Student: The target is a four helix bundle protein from Bacteroidales: MVAIKQGERQAEKQDERQAEKQGGKQGERQGEKKVLGDTTDWHDLYFYQKADAVYQLTFVFCQRFLPPYGDRTLDQMVQAARSGKQNIVEGIEDGKTSTEMELKLLNVARSSLQELREDYHDFLHTRGLCLWDKQHPRYDKMLTFCRSHNTFEYYAPMKEKWNAEEFCNTMITLCHLTDRMMCKYLDFLQKQFVEQGGIKERMYAARTGYRQEQDRLLATLKAENQALRAENNALKAEIEVLKQERE

The starting binder is a nanobody, numbered sequentially along its chain: DVQLVESGGGSVQAGGSLRLSCAASGKVYLILAMGWFRQAPGKEREGVAAGLRGGDNTYYADSVKGRFTVSLDNAENTVYLQMNSLKPEDTALYYCAAERLFSFDPFETDSYDYWGQGTQVTVSS

Predicted starting complex, target first:
Amino acid sequence: MVAIKQGERQAEKQDERQAEKQGGKQGERQGEKKVLGDTTDWHDLYFYQKADAVYQLTFVFCQRFLPPYGDRTLDQMVQAARSGKQNIVEGIEDGKTSTEMELKLLNVARSSLQELREDYHDFLHTRGLCLWDKQHPRYDKMLTFCRSHNTFEYYAPMKEKWNAEEFCNTMITLCHLTDRMMCKYLDFLQKQFVEQGGIKERMYAARTGYRQEQDRLLATLKAENQALRAENNALKAEIEVLKQERE
Amino acid sequence: DVQLVESGGGSVQAGGSLRLSCAASGKVYLILAMGWFRQAPGKEREGVAAGLRGGDNTYYADSVKGRFTVSLDNAENTVYLQMNSLKPEDTALYYCAAERLFSFDPFETDSYDYWGQGTQVTVSS
């Protein structure tokens, strides 16, 4: 009992340290670039790369192991994977002007990845397949590979060779590691947001006075356009009535 | 695009010890694991010990557990095999190997693309 708990605790500490080390270095470097100059391409973020690999692999999983159409589980899993990836993209783009929005959207992405992780776990459970832990002979090799390989190209050679149990355990691990990397990045952003008093938001607010005036003008023009279209349609109808009266 | 150079083989009496080393050069970033295989005359090549690059995990064949220790120096890209309490059954040609393709089996030969030329270990009765 005690030895098992110590082993689990020690493995959890090792996993946390490895994920924190990768996520921390990535998060600090990427966050600093975004504050100093907003030319960072989200394709270079390691957690985005992992989320993209998760999305592509989930598509492969669903094709191989789920019914080909009309399957609610297939739709749910693909949607969760896509949402995870897309909310990272939107979070990074909105983060150019608002750290608060970046924090919110990245947390939505994390929720989508957690939902996907549960879908893979449910697949294992409902089919009597094993969820691996540190005592499983394949766990450590899987975890080590997933920690150090971010892009789909590293997983592509195995995507058709994995059985369902291997596939699910790899995906659960990738979802977890992506979440841990995002946590480190979000911790860095949250710290900067508090220390800088929302400087991006203040700079954006200073710029948006001109945009607010333009948005008001656009709304006015749209309303006028709708009124003119309604008047035009009324006139067309009146012309048609007048044409029928001459006949 | 990865080269492996082994050293340390030789002859020893039963109960003795030997230490093998293998240095990798070239595109070492391709390597997932480094380890040792052996082939006795008339037998198939078998996995002996392996270590994961970038981790602390090691794997051993049942026949060598407790007697052999594999270690991996990531800074030098060198794998070592300390062989203690050697038996005549350990007589074989020992190959250093490096894994490029992922496999859940640490001794899946097809995942090991890079091989040394082998070094002979002979254990006398």

Tutor: The structures and the effects of every change are inferred from predictions, not measured.

Student: Does changing the binder's leucine 32 to methionine and asparagine 57 to glycine hurt binding?

Tutor: Yes, it is predicted to hurt badly. In the starting binder, Leu32 in the CDR1 loop rests against target Phe145, and Asn57 in CDR2 hydrogen-bonds to target Asp140. Glycine has no side chain to offer that bond, but the variant cannot be placed reliably on the target, so either change could be responsible.

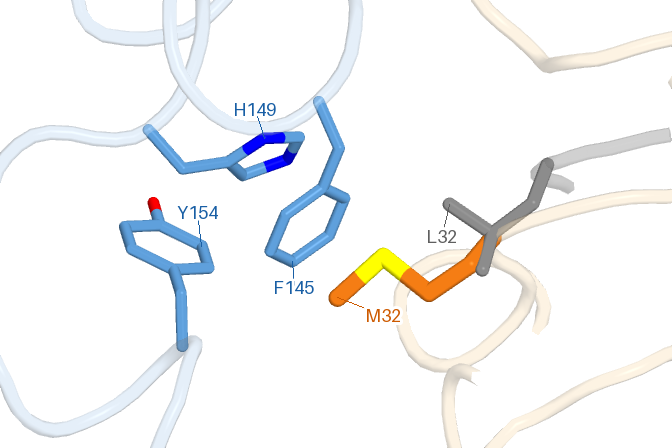
Leucine 32 to methionine is shown with target Phe145, His149 and Tyr154, with the old side chain gray, the new one orange and target residues blue. These views use one predicted model apiece and draw its polar contacts as dashes; the description keeps to bonds found in a majority of the models.

Student: Should glycine 54 to isoleucine, with proline 106 to threonine, go into the affinity-maturation round?

Tutor: No; the pair seems to undermine predicted binding severely. Binder Gly54 only grazes target Thr144, and Pro106 in CDR3 only grazes target Lys141. Such faint contacts do not explain the loss.

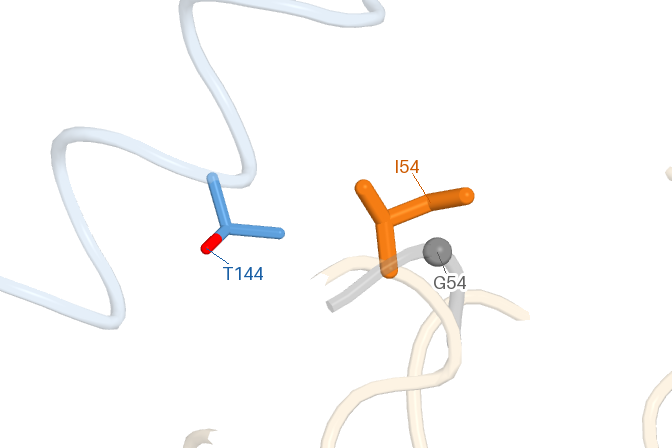
Glycine 54 to isoleucine is overlaid on the earlier pose beside target Thr144.

Student: With leucine 32 to serine, tyrosine 59 to methionine and phenylalanine 104 to aspartate, is binding tightened or loosened?

Tutor: Greatly loosened, by the look of the prediction. Binder Phe104 nestles among target Trp132, Arg138, Met142, Trp162 and Glu166, a largely greasy patch that probably suits a small, charged aspartate poorly. The binder also gives up Tyr59's hydrogen bond to the backbone of target Lys141, and Leu32's packing, so the blame cannot be divided.

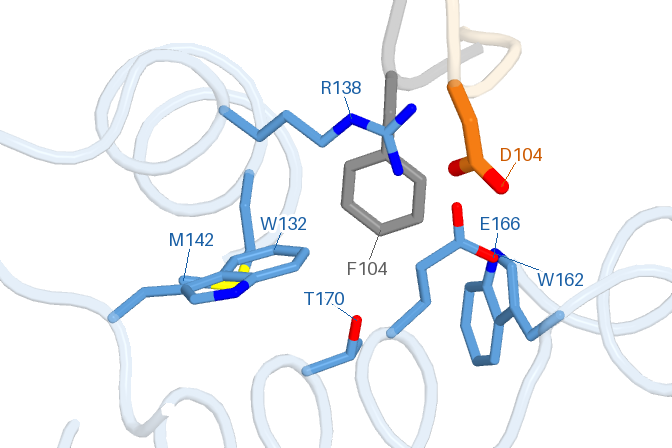
Phenylalanine 104 to aspartate is overlaid on the earlier pose among target Trp132, Arg138, Met142, Trp162 and Glu166.

Student: Does leucine 32 to tyrosine, with phenylalanine 102 to serine, hurt binding?

Tutor: Yes, modelled binding falls sharply. Binder Phe102 lies against target Lys141, Met142, Phe145 and Met158, a helical surface that serine is probably too small and polar to cover. Tyrosine's own effect cannot be separated out.

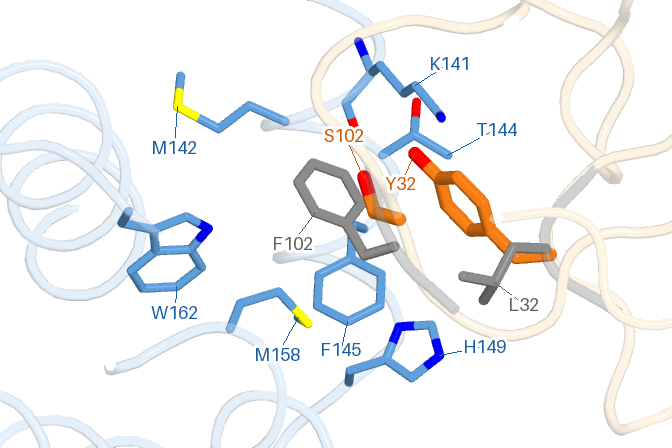
Phenylalanine 102 to serine and leucine 32 to tyrosine are overlaid on the earlier pose near target Lys141, Met142, Phe145 and Met158.

Student: Should leucine 30 to serine go forward?

Tutor: No; it seems to weaken predicted binding. Binder Leu30 has no consistent contact with the target, and the variant's placement is uncertain, so the contacts offer no explanation.

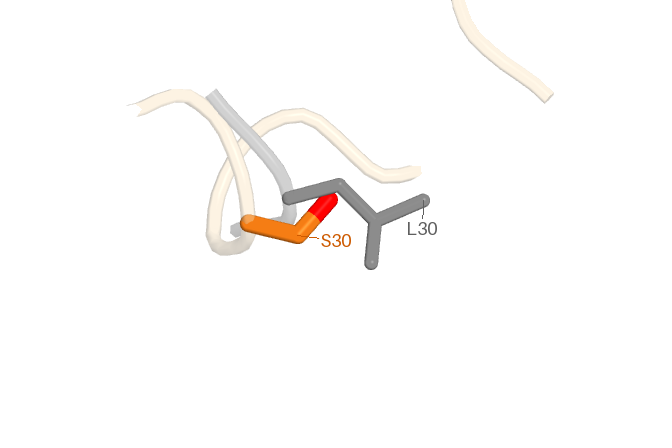
Leucine 30 to serine is overlaid on the earlier pose, with no target residue close enough to draw.

Student: With proline 106 to threonine alone, is binding tightened or loosened?

Tutor: Much loosened, in the prediction. Binder Pro106 merely brushes target Lys141, so the effect may run through the shape of CDR3. This change could be enough to account for the earlier loss alongside isoleucine 54.

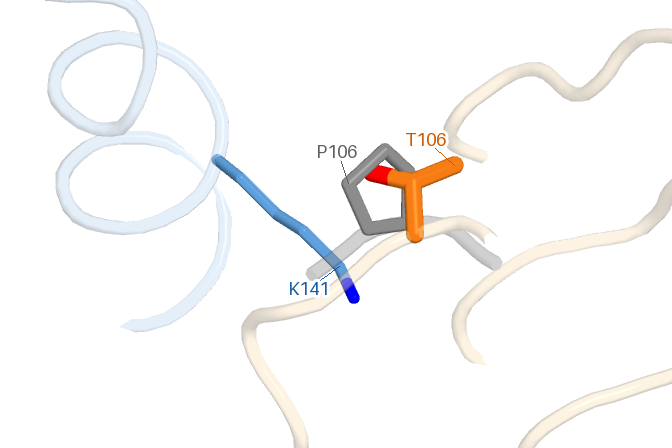
Proline 106 to threonine is overlaid on the earlier pose beside target Lys141.

Student: Do leucine 32 to arginine, leucine 52 to phenylalanine and serine 103 to glycine hurt binding?

Tutor: Yes, the expected loss is large. Binder Leu52 sits against target Lys141 and Thr144, and the backbone of binder Ser103 hydrogen-bonds to that lysine. Phenylalanine might crowd the site, glycine might slacken the loop, and arginine brings charge beside target Phe145, but none is tested alone.

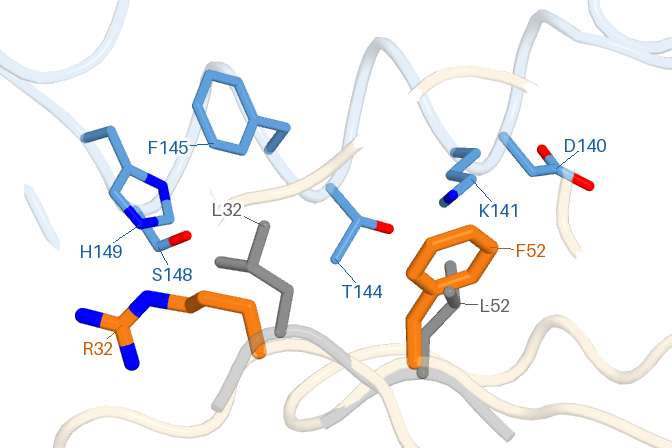
Leucine 52 to phenylalanine and leucine 32 to arginine are overlaid on the earlier pose near target Lys141, Thr144 and Phe145.

Student: Should glutamate 99 to glutamine go into the maturation round?

Tutor: No; it seems to undermine computed binding severely. Binder Glu99 in CDR3 forms a salt bridge with target Lys141. Glutamine is about the same size but neutral, which suggests that the charge matters.

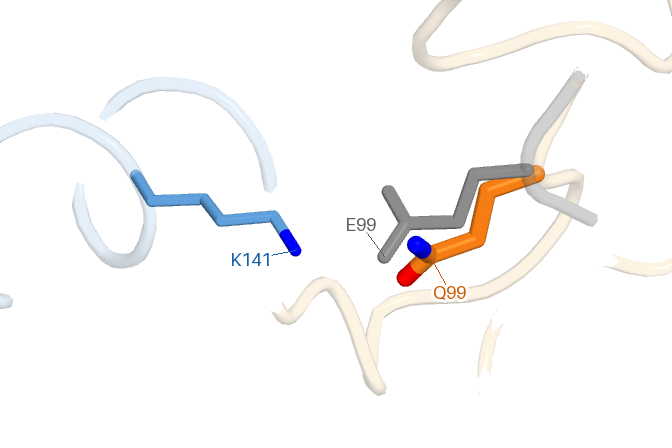
Glutamate 99 to glutamine is overlaid on the earlier pose beside target Lys141.

Student: With leucine 32 to methionine and asparagine 57 to tyrosine, is binding tightened or loosened?

Tutor: Predicted to be far looser, so the starting design remains the current lead. A bulky tyrosine may be unable to reproduce binder Asn57's hydrogen bond to target Asp140. However, both variants that replace Asn57 also carry Met32, which could equally be at fault.

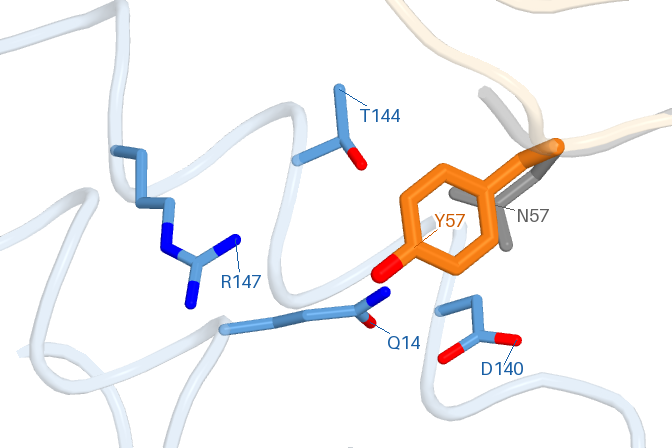
Asparagine 57 to tyrosine is overlaid on the earlier pose near target Gln14, Asp140, Thr144 and Arg147.

Student: Does combining leucine 30 to serine with glycine 54 to isoleucine hurt binding?

Tutor: No, it is predicted to help, and this variant becomes the current lead. The binder shifts, and where Gly54 skimmed target Thr144, Ile54 now presses against target Ser148. Binder Ser30 still makes no steady contact. The added packing plausibly helps, but isoleucine is never tested alone. Since serine alone is unfavorable, a change's effect may depend on its partners.

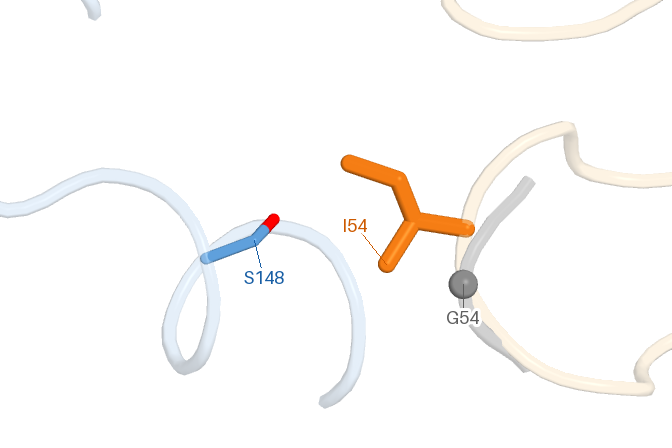
Glycine 54 to isoleucine is shown with target Ser148.

Student: Should leucine 32 to phenylalanine be added?

Tutor: Yes; it seems to boost predicted binding, and it joins the current lead. Leucine touches only target Phe145, whereas the broader ring also reaches target Lys141, Thr144 and His149. The binder shifts again and its Asn57 loses a hydrogen bond to target Thr144, a cost the wider packing apparently outweighs.

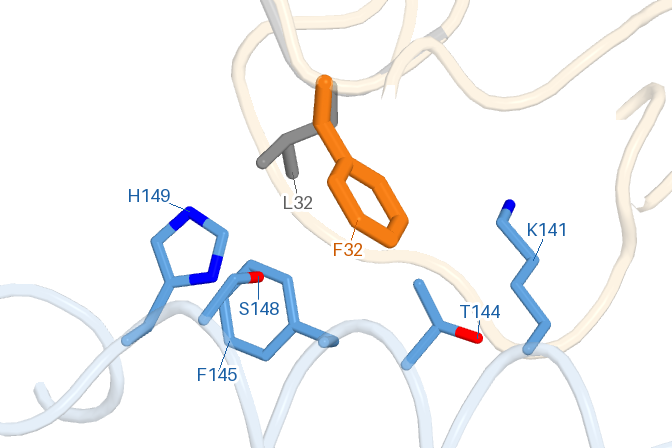
Leucine 32 to phenylalanine is shown near target Lys141, Thr144, Phe145 and His149, with the old binder overlaid on the new pose.

Student: With leucine 52 to isoleucine and leucine 101 to asparagine, is binding tightened or loosened?

Tutor: Loosened a great deal, as modelled. In the current lead, Leu101 leans on target Pro157, a nonpolar partner probably ill suited to asparagine. Isoleucine branches nearer the backbone than leucine and may fit differently against target Lys141 and Thr144. Either change could matter.

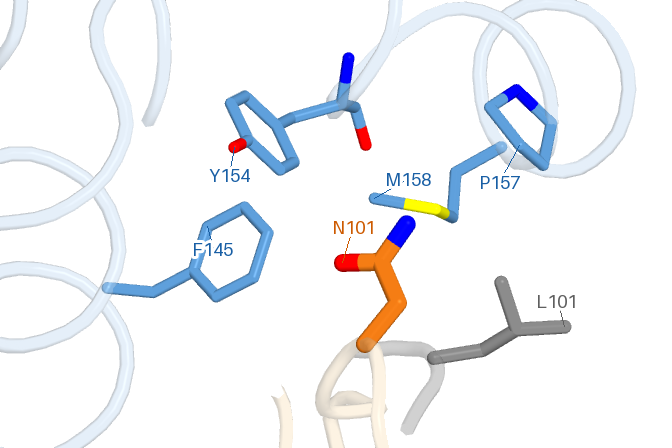
Leucine 101 to asparagine is overlaid on the earlier pose near target Phe145, Tyr154, Pro157 and Met158.

Student: Does tyrosine 29 to phenylalanine hurt binding?

Tutor: Yes, predicted binding drops steeply. Only a hydroxyl is removed from CDR1, and neither ring touches the target consistently, so the contacts leave this unexplained.

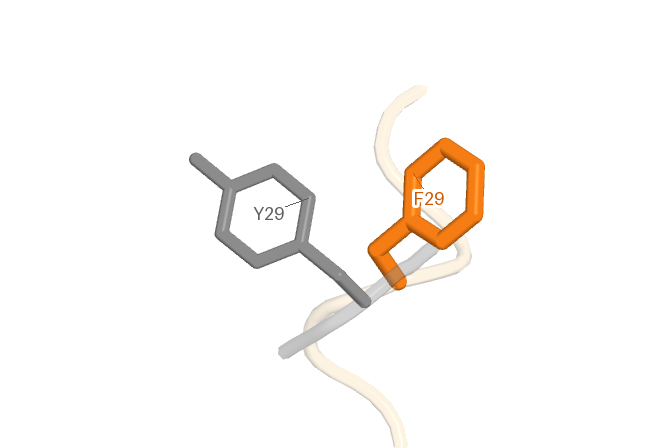
Tyrosine 29 to phenylalanine is shown, with no target residue close enough to draw.

Student: Should glutamate 99 to methionine go forward?

Tutor: No; it is expected to weaken binding greatly. Methionine is long but uncharged and, like glutamine, cannot form the salt bridge with target Lys141.

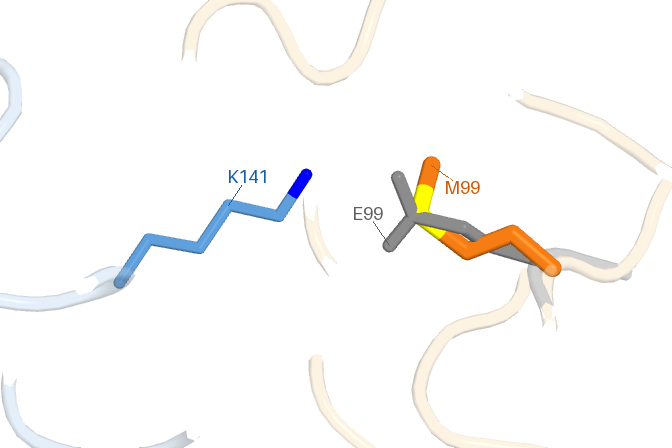
Glutamate 99 to methionine is overlaid on the earlier pose beside target Lys141.

Student: With aspartate 56 to glycine, arginine 100 to valine and proline 106 to valine, is binding tightened or loosened?

Tutor: Tightened, by the look of the prediction, and all three enter the current lead. Binder positions 56 and 100 have no steady contact before or after, and Val106 brushes target Lys141 as proline does. The gains lie elsewhere: binder Ile54 settles against target Ser148 again, binder Asn57 hydrogen-bonds to target Asp140, and binder Leu101 reaches target Met158. The loops may be seated better, though no single change earns the credit. Proline at 106 is evidently dispensable in this setting.

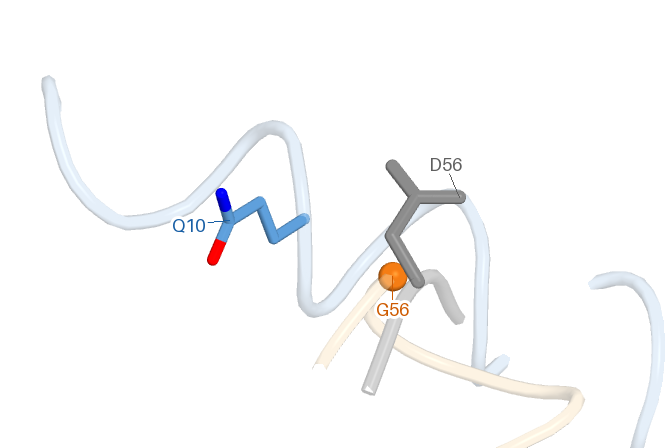
Aspartate 56 to glycine is shown with target Gln10.

Student: Does glycine 55 to leucine, with glutamate 99 to aspartate, hurt binding?

Tutor: Yes, the computed loss is large. Aspartate keeps the charge but may be too short to reach target Lys141. Binder Gly55 has no regular target contact, yet leucine there could strain CDR2, so the cause stays open.

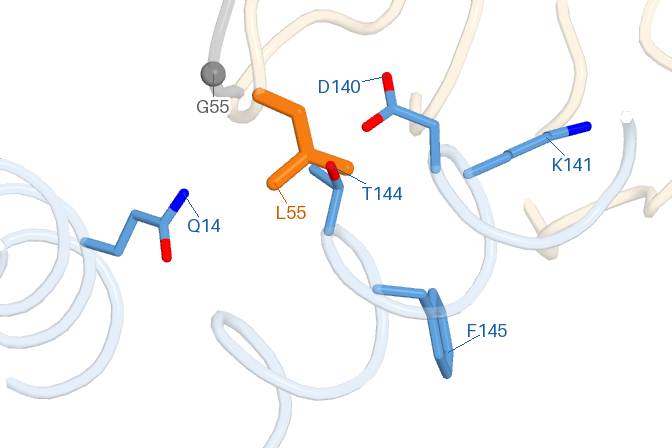
Glycine 55 to leucine is overlaid on the earlier pose near target Asp140, Lys141, Thr144 and Phe145.

Student: Which design comes out best?

Tutor: The one carrying Ser30, Phe32, Ile54, Gly56, Val100 and Val106, which has a confidently modelled interface and is predicted to bind far better than the start: DVQLVESGGGSVQAGGSLRLSCAASGKVYSIFAMGWFRQAPGKEREGVAAGLRIGGNTYYADSVKGRFTVSLDNAENTVYLQMNSLKPEDTALYYCAAEVLFSFDVFETDSYDYWGQGTQVTVSS

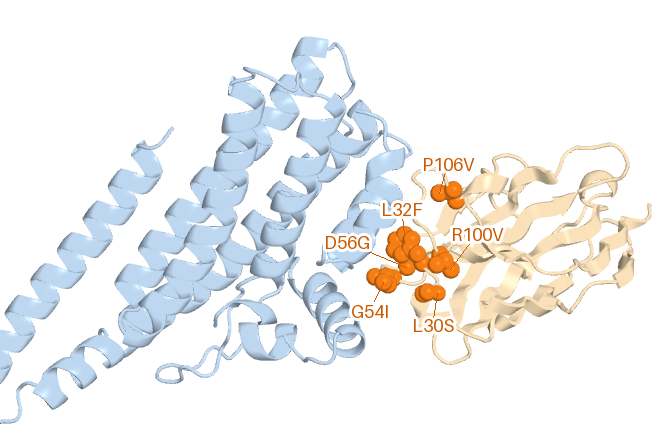
The final complex is shown with the target pale blue, the binder pale orange and the side chains that differ from the start as orange spheres.

Student: What does this target want from a binder?

Tutor: The predictions favor broad nonpolar packing, led by aromatic rings: binder Phe32 and Phe102 around target Phe145, and binder Phe104 against target Trp132, Met142 and Trp162. Aliphatic side chains extend the patch, with binder Leu52 on target Lys141 and Thr144, Ile54 on target Ser148, and Leu101 on target Pro157 and Met158.

They also favor polar partners for the target's charges. Target Lys141 takes a salt bridge from binder Glu99 and backbone hydrogen bonds from binder Ser103 and Asp105. That aspartate also pairs with target Arg138, while binder Asn57 bonds to target Asp140.

In the binder, the predictions argue against neutralizing Glu99 or removing Tyr29's hydroxyl, and against threonine at 106 in the starting design. Less certainly, because those changes come in groups, they disfavor small polar or charged side chains at 101, 102 and 104.